How does a nanobody hold a surface that is greasy and acidic at once? That is the problem posed by this site on 1,4-dihydroxy-6-naphthoate synthase from Paenibacillaceae, where aromatic and aliphatic side chains sit close to several aspartates and a glutamate. Greasy groups gain by being buried, while charged ones need a partner or water, so a binder has to satisfy both within one small footprint. Every structure and every binding effect described here is a computer prediction; none has been measured at the bench.

Target sequence: MTHYDNLYCKLFIDTDIDINSLFDLVCQIVSGFRKVMRTVVTDLSEIDIMKNDDFDALKKDYGSDGFLFFKYYCDIQPTDYIGLDEGKYISSVSLLLESLWDIKINAVCACDFEGELPRMGGYNPNR

Starting nanobody sequence: EVQLVESGGGVVQPGGSLRLSCVASRITSRLGMMAWYRQTPGNQRDWLATILFSDRIYYADSVKGRFTVSRDNAKNTVYLQMNSLRPEDTALYYCRDKIQDYWGQGTLVTVSS

Computed backbone of the complex, before any changes:
Amino acid sequence: MTHYDNLYCKLFIDTDIDINSLFDLVCQIVSGFRKVMRTVVTDLSEIDIMKNDDFDALKKDYGSDGFLFFKYYCDIQPTDYIGLDEGKYISSVSLLLESLWDIKINAVCACDFEGELPRMGGYNPNR
Amino acid sequence: EVQLVESGGGVVQPGGSLRLSCVASRITSRLGMMAWYRQTPGNQRDWLATILFSDRIYYADSVKGRFTVSRDNAKNTVYLQMNSLRPEDTALYYCRDKIQDYWGQGTLVTVSS
């Protein structure tokens, strides 16, 4: 039984669509609703969608650390820690990650529980 | 409220070593994802290294093999060990909490003969 002290994750997203379109896409994938500016809320998670100020169009395609330079990221955390089902929360992050991959959007999720995520969160040394 | 305080900067000769510390005075993030940057006047901040939640560490090519990041969660501290220092490493060095997106105030490193 694994219990994680930190359920926060940063999901890096490599896409050229604009931030409003990315917001709408994430809302659709997780069946969430808008709370404030770029925040999507579901029963399980709050997702803040941000431009990455480390974005670098050259570095993002180079090496195993390229994901650190993707154009966007989502900050994801549980909506409510009281009575939280960690397994369901982690599964919801897995679903978001796989849904982005299914539509050919490269994404990498950094968190304490990356070992529970498909493909370890999407790490790829050749990307 | 989170405060990041860098320390350990100073003046060293080329080839020397310094160890920088980044201490969080209060954390909601537990230092889960921390990064080091440096900046010279008139230039953008340069990324140097990132340590992830899983202790996976990535380095910029310019410092790989010379700089090492480590973390002591009991002390809420991240370290940057800098070896084989060169004059071009002279800069203001910053740590950054990548979860809450806070920056420290910086610590100055000067490498000169």
């Amino acid at each position: 039984m694994t219990h994680y002290d930190n359920l926060y994750c940063k999901l890096f997203i490599d896409t050229d669509i604009d931030i409003n379109s990315l917001f709408d896409l994430v809302c659709q994938i997780v069946s969430g609703f808008r709370k404030v500016m770029r925040t999507v809320v579901t029963d399980l998670s709050e997702i803040d969608i941000m431009k990455n100020d480390d974005f670098d169009a050259l570095k993002k395609d180079y090496g195993s650390d390229g994901f650190l330079f993707f154009k966007y990221y989502c900050d994801i955390q549980p909506t409510d820690y009281i009575g939280l089902d960690e397994g369901k929360y982690i599964s919801s992050v897995s679903l978001l990650l796989e849904s982005l991959w299914d539509i050919k959007i490269n994404a990498v999720c950094a968190c304490d529980f990356e070992g529970e995520l498909p493909r370890m969160g999407g790490y790829n040394p050749n990307r | 409220e989170v405060q990041l305080v860098e320390s350990g900067g100073g003046v060293v000769q080329p080839g020397g070593s310094l160890r920088l510390s980044c201490v969080a005075s209060r954390i909601t993030s537990r230092l889960g994802m921390m990064a080091w940057y440096r900046q010279t006047p008139g230039n953008q901040r340069d990324w140097l290294a990132t340590i992830l939640f899983s202790d996976r560490i990535y380095y910029a090519d310019s410092v790989k093999g010379r700089f090492t990041v480590s973390r002591d969660n009991a002390k809420n501290t991240v370290y940057l060990q800098m070896n084989s220092l060169r004059p071009e490493d002279t800069a203001l060095y910053y740590c950054r909490d990548k979860i809450q997106d806070y920056w420290g105030q910086g610590t100055l490193v000067t490498v000169s003969s």

Numbering simply counts along each chain, not by an antibody scheme. In the starting model, the binder's M33 (CDR1) packs on the target's K10 and F12, its framework W47 packs on L68 and F69, and its framework Y37 hydrogen-bonds to D54. The starting design is the first incumbent.

What happens when G32V and R56L enter together? The binder's G32, in CDR1, has no steady target contact; R56, in CDR2, forms a salt bridge with the target's E114 and packs on Y123. The pair is strongly disfavored by the calculation, and the incumbent stays. No reliable pose emerges, so new contacts can't be read. Leucine cannot pair with E114's charge, which may contribute, but the two mutations are not separated.

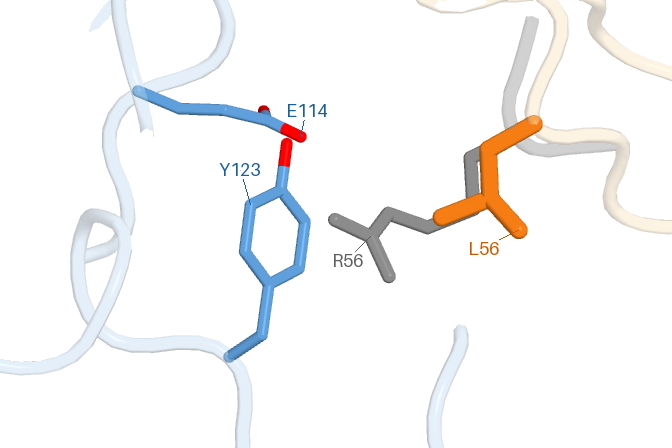
R56L near target E114 and Y123, laid onto the earlier pose, with the old side chain gray, the new one orange and the target blue. The close-ups each come from a single predicted structure, whose polar contacts are dashed; the description keeps to bonds found in a majority of the models.

How do T50L and R96N fare as a pair? T50 (CDR2) packs on the target's L68, and R96 (CDR3) makes salt bridges with D53 and D54. This variant, too, is strongly disfavored by the calculation and is not kept. The model finds no dependable placement. Asparagine carries no charge to offer the two aspartates, a plausible part of the loss, though T50L could matter as well.

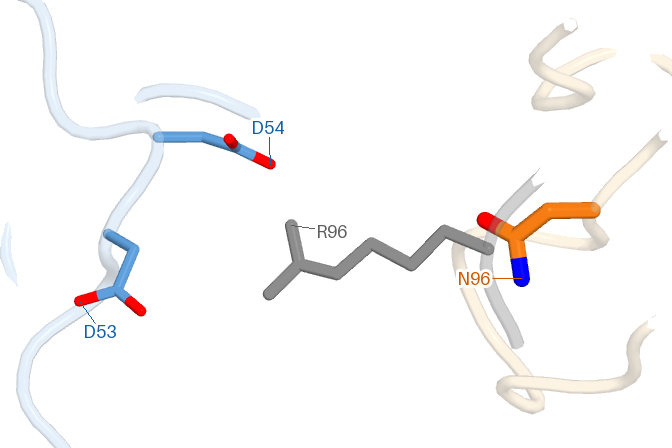
R96N beside target D53 and D54.

And R30N with L52Y? R30 (CDR1) only grazes the target's D5, while L52 (CDR2) packs on Y123. The calculation strongly disfavors the combination, so the incumbent is unchanged. Again the pose is too uncertain to interpret. Tyrosine is much bulkier than leucine and may crowd the site, but R30N shares the result.

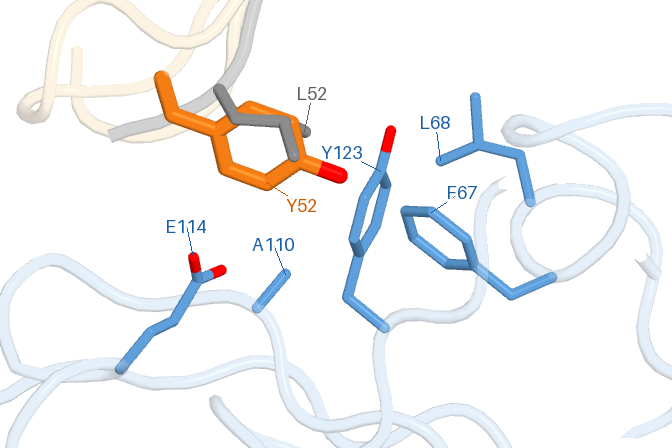
L52Y among target F67, L68, A110, E114 and Y123.

What does a single methyl group do in CDR1? G32A adds one where the glycine has no steady contact with the target. The variant is disfavored by the calculation, plainly but not drastically, and is set aside. A32 merely brushes the target's N6, and the contacts don't explain the drop.

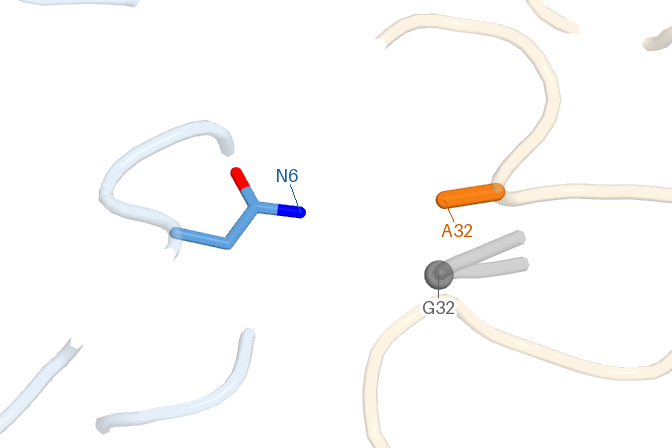
G32A near target N6.

Can one positive side chain stand in for another at position 96? R96K replaces the arginine that forms salt bridges with the target's D53 and D54. The mutation is neither favored nor disfavored by the calculation, and the incumbent remains. K96 has no steady target contact, while the binder's D101 gains a hydrogen bond to the target's Y73 but sits near the like-charged D75. Keeping the positive charge may be enough to hold the ranking level.

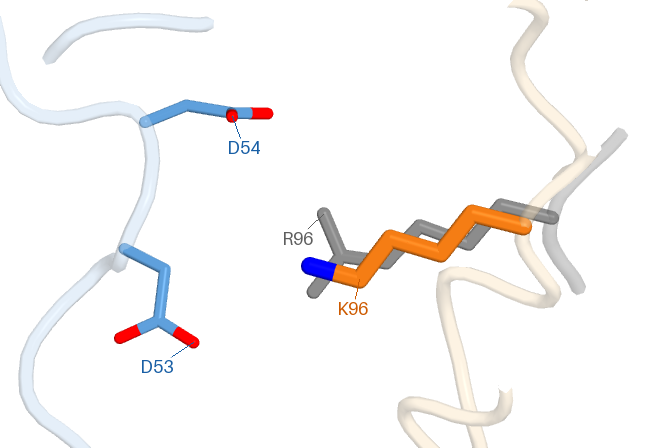
R96K beside target D53 and D54.

What if the aromatic ring at position 53 becomes an acid? F53, in CDR2, packs on the target's Y8, A110, C111 and D112, and F53E replaces it. The variant is strongly disfavored by the calculation and goes no further. The model has no trustworthy pose to offer. A negative charge in place of a greasy ring, close to D112, is a likely cause.

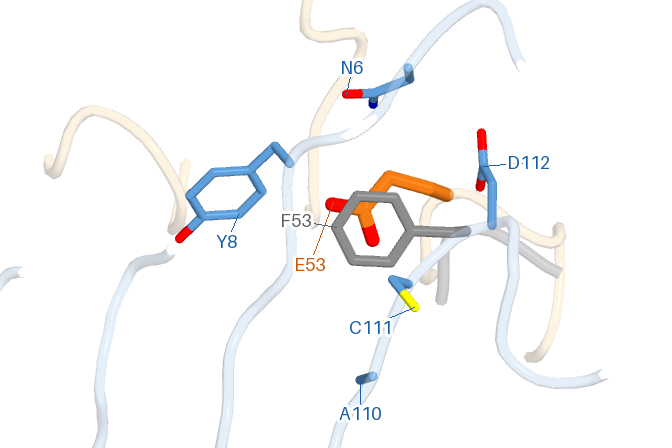
F53E among target N6, Y8, A110, C111 and D112.

How much rests on the lysine of CDR3? K98 forms a salt bridge with the target's D54, and its backbone hydrogen-bonds to K10; K98T shortens the side chain and removes its charge. The mutation is strongly disfavored by the calculation, leaving the incumbent in place. No confident arrangement is left to inspect. Losing the charge that answers D54 probably hurts.

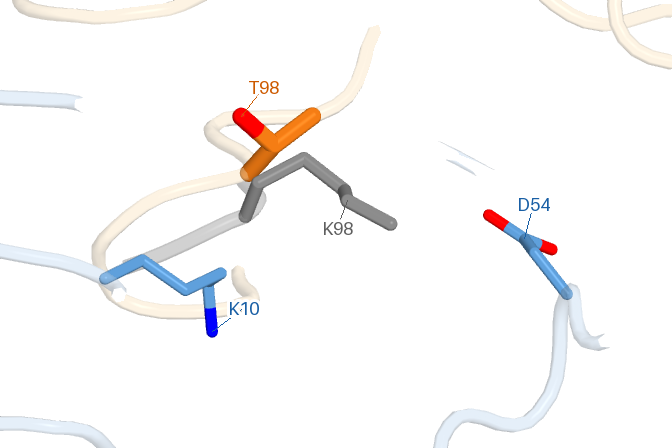
K98T near target K10 and D54.

What do S54R and I99L do together? S54 (CDR2) hydrogen-bonds to the target's E114, and I99 (CDR3) packs on Y8. The pair is favored by the calculation and becomes the new incumbent. R54 now forms a salt bridge with E114 and packs on it and D112, while L99 still packs on Y8. Positive charge beside two acids is a sensible reason for the gain, though I99L isn't isolated.

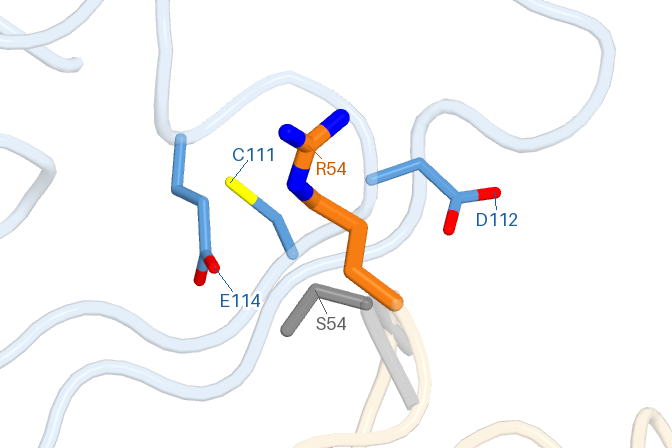
S54R near target C111, D112 and E114.

Does position 58 need its aromatic ring? Y58, in CDR2, packs on the target's S64, D65, F67 and L68, and Y58M puts a flexible, greasy chain there. The variant is disfavored by the calculation, so the incumbent holds. M58 keeps D65, F67 and L68 but loses S64, and the binder's R56 no longer packs on E114. Methionine lacks tyrosine's ring and hydroxyl, which may weaken this contact.

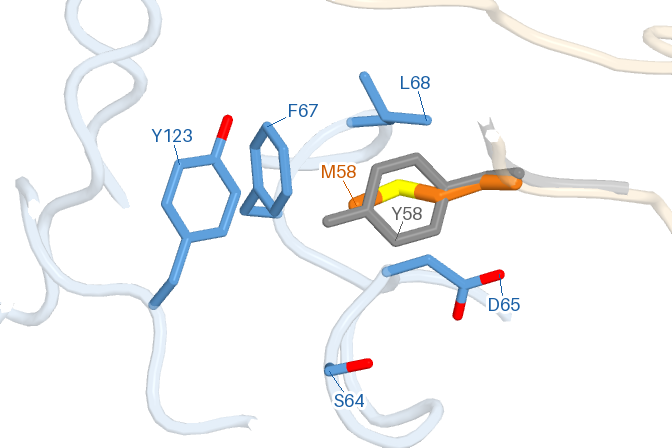
Y58M among target S64, D65, F67, L68 and Y123.

What about F53H alongside R96W? In the incumbent, F53 packs on the target's A110, C111 and D112, and R96 forms salt bridges with D53 and D54. The calculation strongly disfavors the two together, and they are dropped. With no reliable pose, only the chemistry can be weighed: histidine is more polar than phenylalanine, and tryptophan lacks arginine's charge. Either could be at fault.

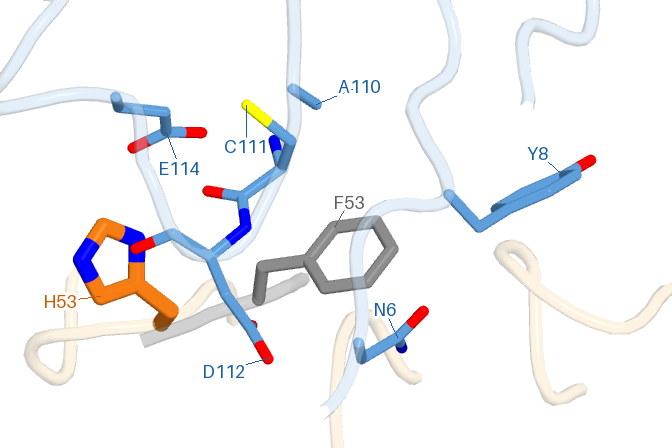
F53H among target N6, Y8, A110, C111, D112 and E114.

How does the incumbent take R56M with Y59H? R56 pairs with the target's E114 and packs on it and Y123, whereas Y59, also in CDR2, just grazes D65. This variant is strongly disfavored by the calculation and is not adopted. Its pose can't be trusted. Methionine has length but no charge for E114, a reasonable suspect, with Y59H unresolved.

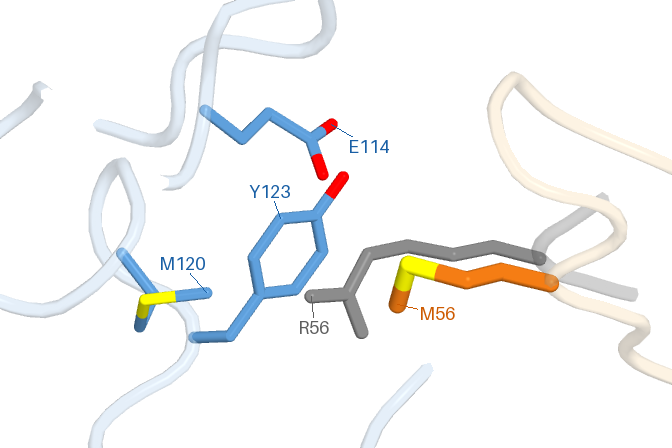
R56M near target E114, M120 and Y123.

What does G32A do in the present incumbent, which carries R54 and L99? As before, G32 has no steady target contact. Here the mutation is favored by the calculation and is carried forward. A32 again only brushes the target's N6, and R56 stops packing on E114. The same change was disfavored in the starting design, so its effect depends on its surroundings; the contacts don't show why.

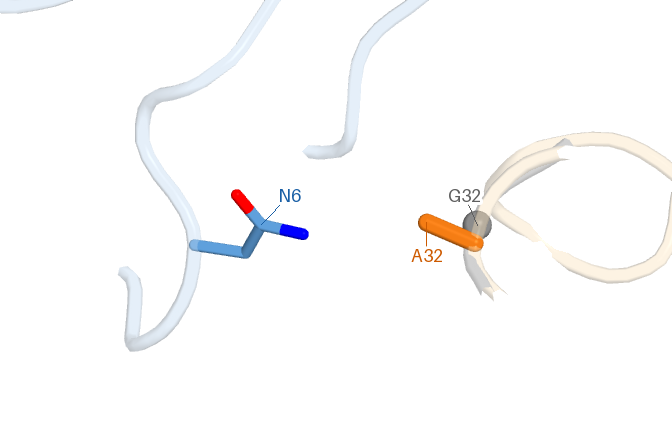
G32A near target N6, in the later background.

And S29L with K98M? S29 (CDR1) has no steady target contact; K98 offers its salt bridge to D54 and its backbone hydrogen bond to K10. The pair is strongly disfavored by the calculation, and the incumbent survives. M98 keeps the backbone bond but not the salt bridge, L29 finds no steady contact, and R96 loses its salt bridge with D53. An uncharged side chain facing D54 is the likelier weakness, though not an isolated one.

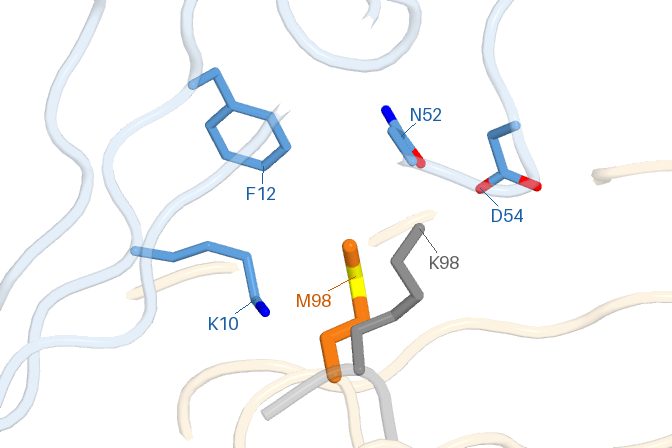
K98M near target K10, F12, N52 and D54.

Can lysine replace arginine at 56 while tyrosine replaces leucine at 99? R56K starts from a salt bridge with the target's E114 and packing on Y123; L99Y starts from packing on Y8. The combination is strongly disfavored by the calculation and left behind. K56 keeps the salt bridge but loses Y123, and Y99 still packs on Y8. Arginine's broader, flatter end may suit Y123 better, but L99Y clouds the comparison.

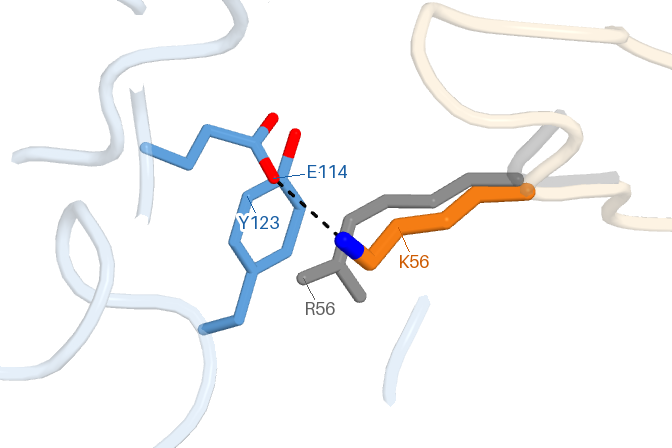
R56K near target E114 and Y123.

What follows from trimming two neighboring tyrosines, Y58T and Y59A? Y58 packs on the target's D65, F67 and L68, and Y59 lightly touches D65. The variant is strongly disfavored by the calculation; the incumbent stands. T58 hydrogen-bonds to D65 and packs on it but loses F67 and L68, and A59 still touches D65 lightly. Threonine is probably too small to cover the greasy residues.

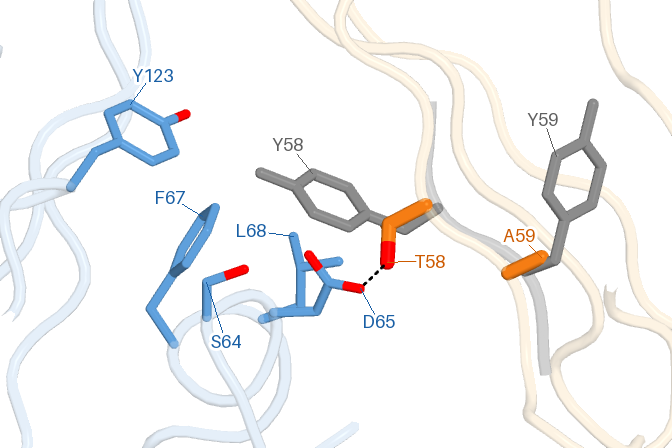
Y58T and Y59A among target S64, D65, F67, L68 and Y123.

How do R54T and L99V behave together? R54 packs on the target's D112 and E114 and hydrogen-bonds to the backbone of D112, while L99 packs on Y8. Both mutations together are strongly disfavored by the calculation, and neither is retained. T54 has no steady contact, V99 packs on A110 instead of Y8, and the whole pose shifts. Loss of positive charge near the acids may contribute, as may the smaller side chain at 99.

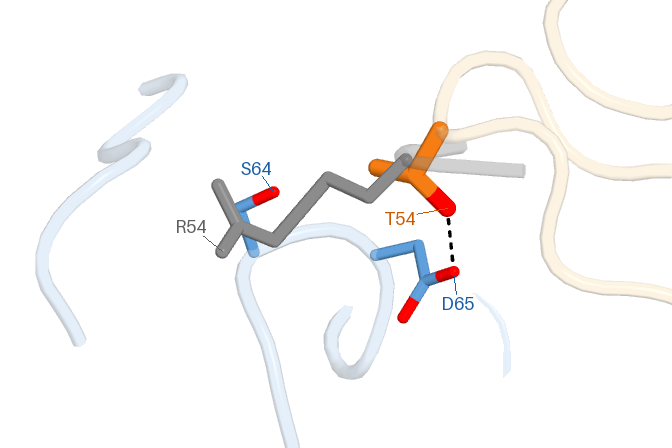
R54T near target S64 and D65, with the old binder laid onto the new pose.

What comes of R30S with L99I, which restores the starting residue at 99? R30 barely meets the target's N6, and L99 packs on Y8. The variant is favored by the calculation and becomes the incumbent. S30 still only skims N6, I99 packs on Y8, and the binder's F53 regains Y8. That extra aromatic contact may help, but neither mutation can claim the gain.

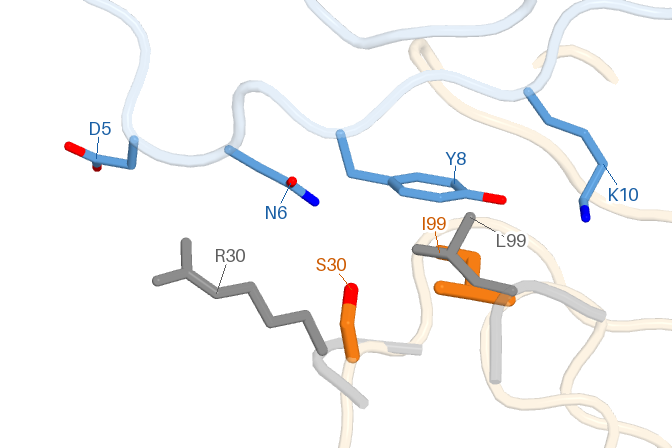
L99I and R30S near target D5, N6, Y8 and K10.

Is leucine special at position 52? L52M exchanges one greasy side chain for another where L52 packs on the target's F67. The calculation neither favors nor disfavors it, so the incumbent is kept. M52 still packs on F67, although T50 loses L68 and Y58 loses S64. Similar size and greasiness probably make the two nearly interchangeable.

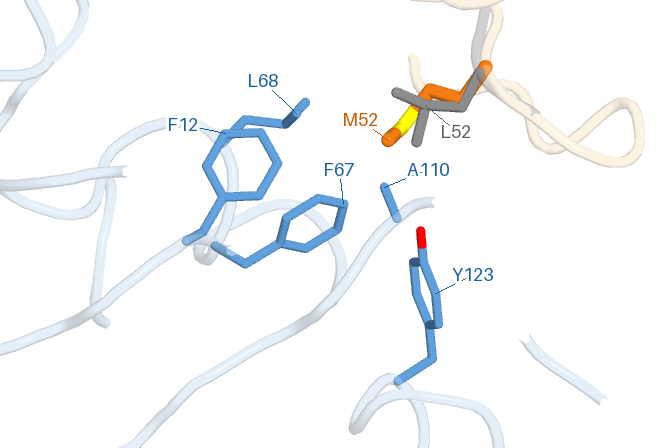
L52M among target F12, F67, L68, A110 and Y123.

Finally, what do Y59S and I99T do? Y59 lightly touches the target's D65, and I99 packs on Y8. The pair is disfavored by the calculation and is not taken up. S59 and T99 keep those same contacts, so the contact pattern alone doesn't explain the loss. Threonine is more polar than isoleucine, which may suit Y8 less well.

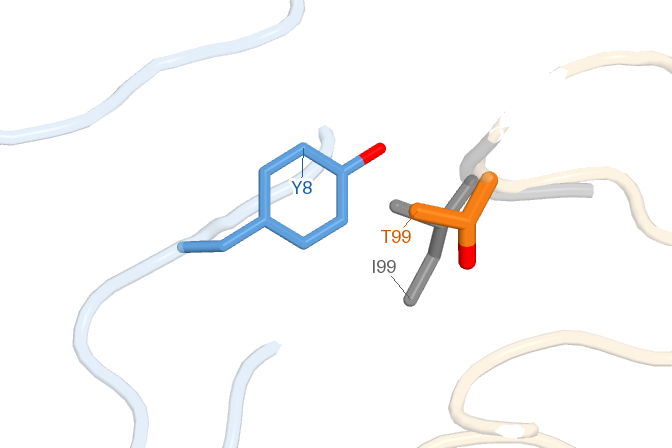
I99T beside target Y8.

Which design leads at the end? It is the variant made by R30S and L99I, which differs from the starting design by R30S, G32A and S54R and is strongly favored over it by the calculation.

Final nanobody sequence: EVQLVESGGGVVQPGGSLRLSCVASRITSSLAMMAWYRQTPGNQRDWLATILFRDRIYYADSVKGRFTVSRDNAKNTVYLQMNSLRPEDTALYYCRDKIQDYWGQGTLVTVSS

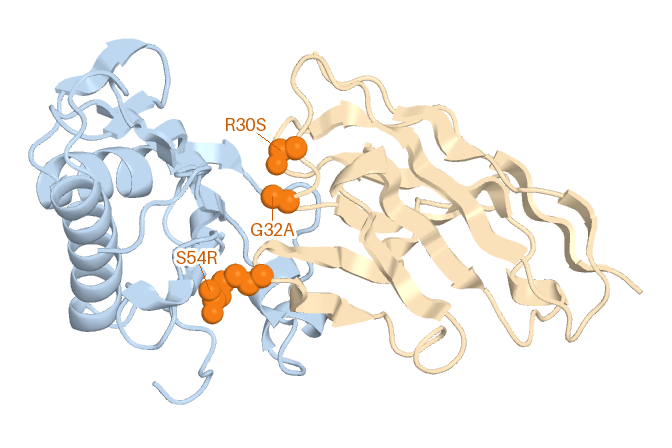
The whole final complex, target pale blue and binder pale orange, with side chains that differ from the start as orange spheres.

What, then, does this target want from a binder? The predictions favor greasy contacts flanked by positive charge. At 53, phenylalanine serves the pocket around Y8, A110 and C111; glutamate alone is strongly disfavored, and histidine fails in a pair. At 58, tyrosine covers F67 and L68 better than methionine, and threonine fares badly alongside Y59A. Position 52 accepts leucine or methionine, while tyrosine there is doubtful. Position 99 suits isoleucine or leucine against Y8; valine, threonine and tyrosine all appear in disfavored pairs.

Where is charge needed? Lysine at 98 answers D54, and both uncharged replacements are strongly disfavored, one of them on its own. Arginine at 56 faces E114 and Y123; leucine, methionine and even lysine accompany large losses, always with a partner mutation. Arginine at 54 adds a second positive group near D112 and E114, though its gain arrives with I99L. At 96, arginine and lysine rank level, while asparagine and tryptophan occur only in strongly disfavored pairs.

What should be avoided? Chiefly, negative charge at 53 and loss of positive charge facing the acids. Position 32 calls for caution: alanine is disfavored in one background and favored in another, so a small change there deserves retesting whenever its surroundings change. M33, Y37 and W47 also carry predicted contacts, but no variant tests them.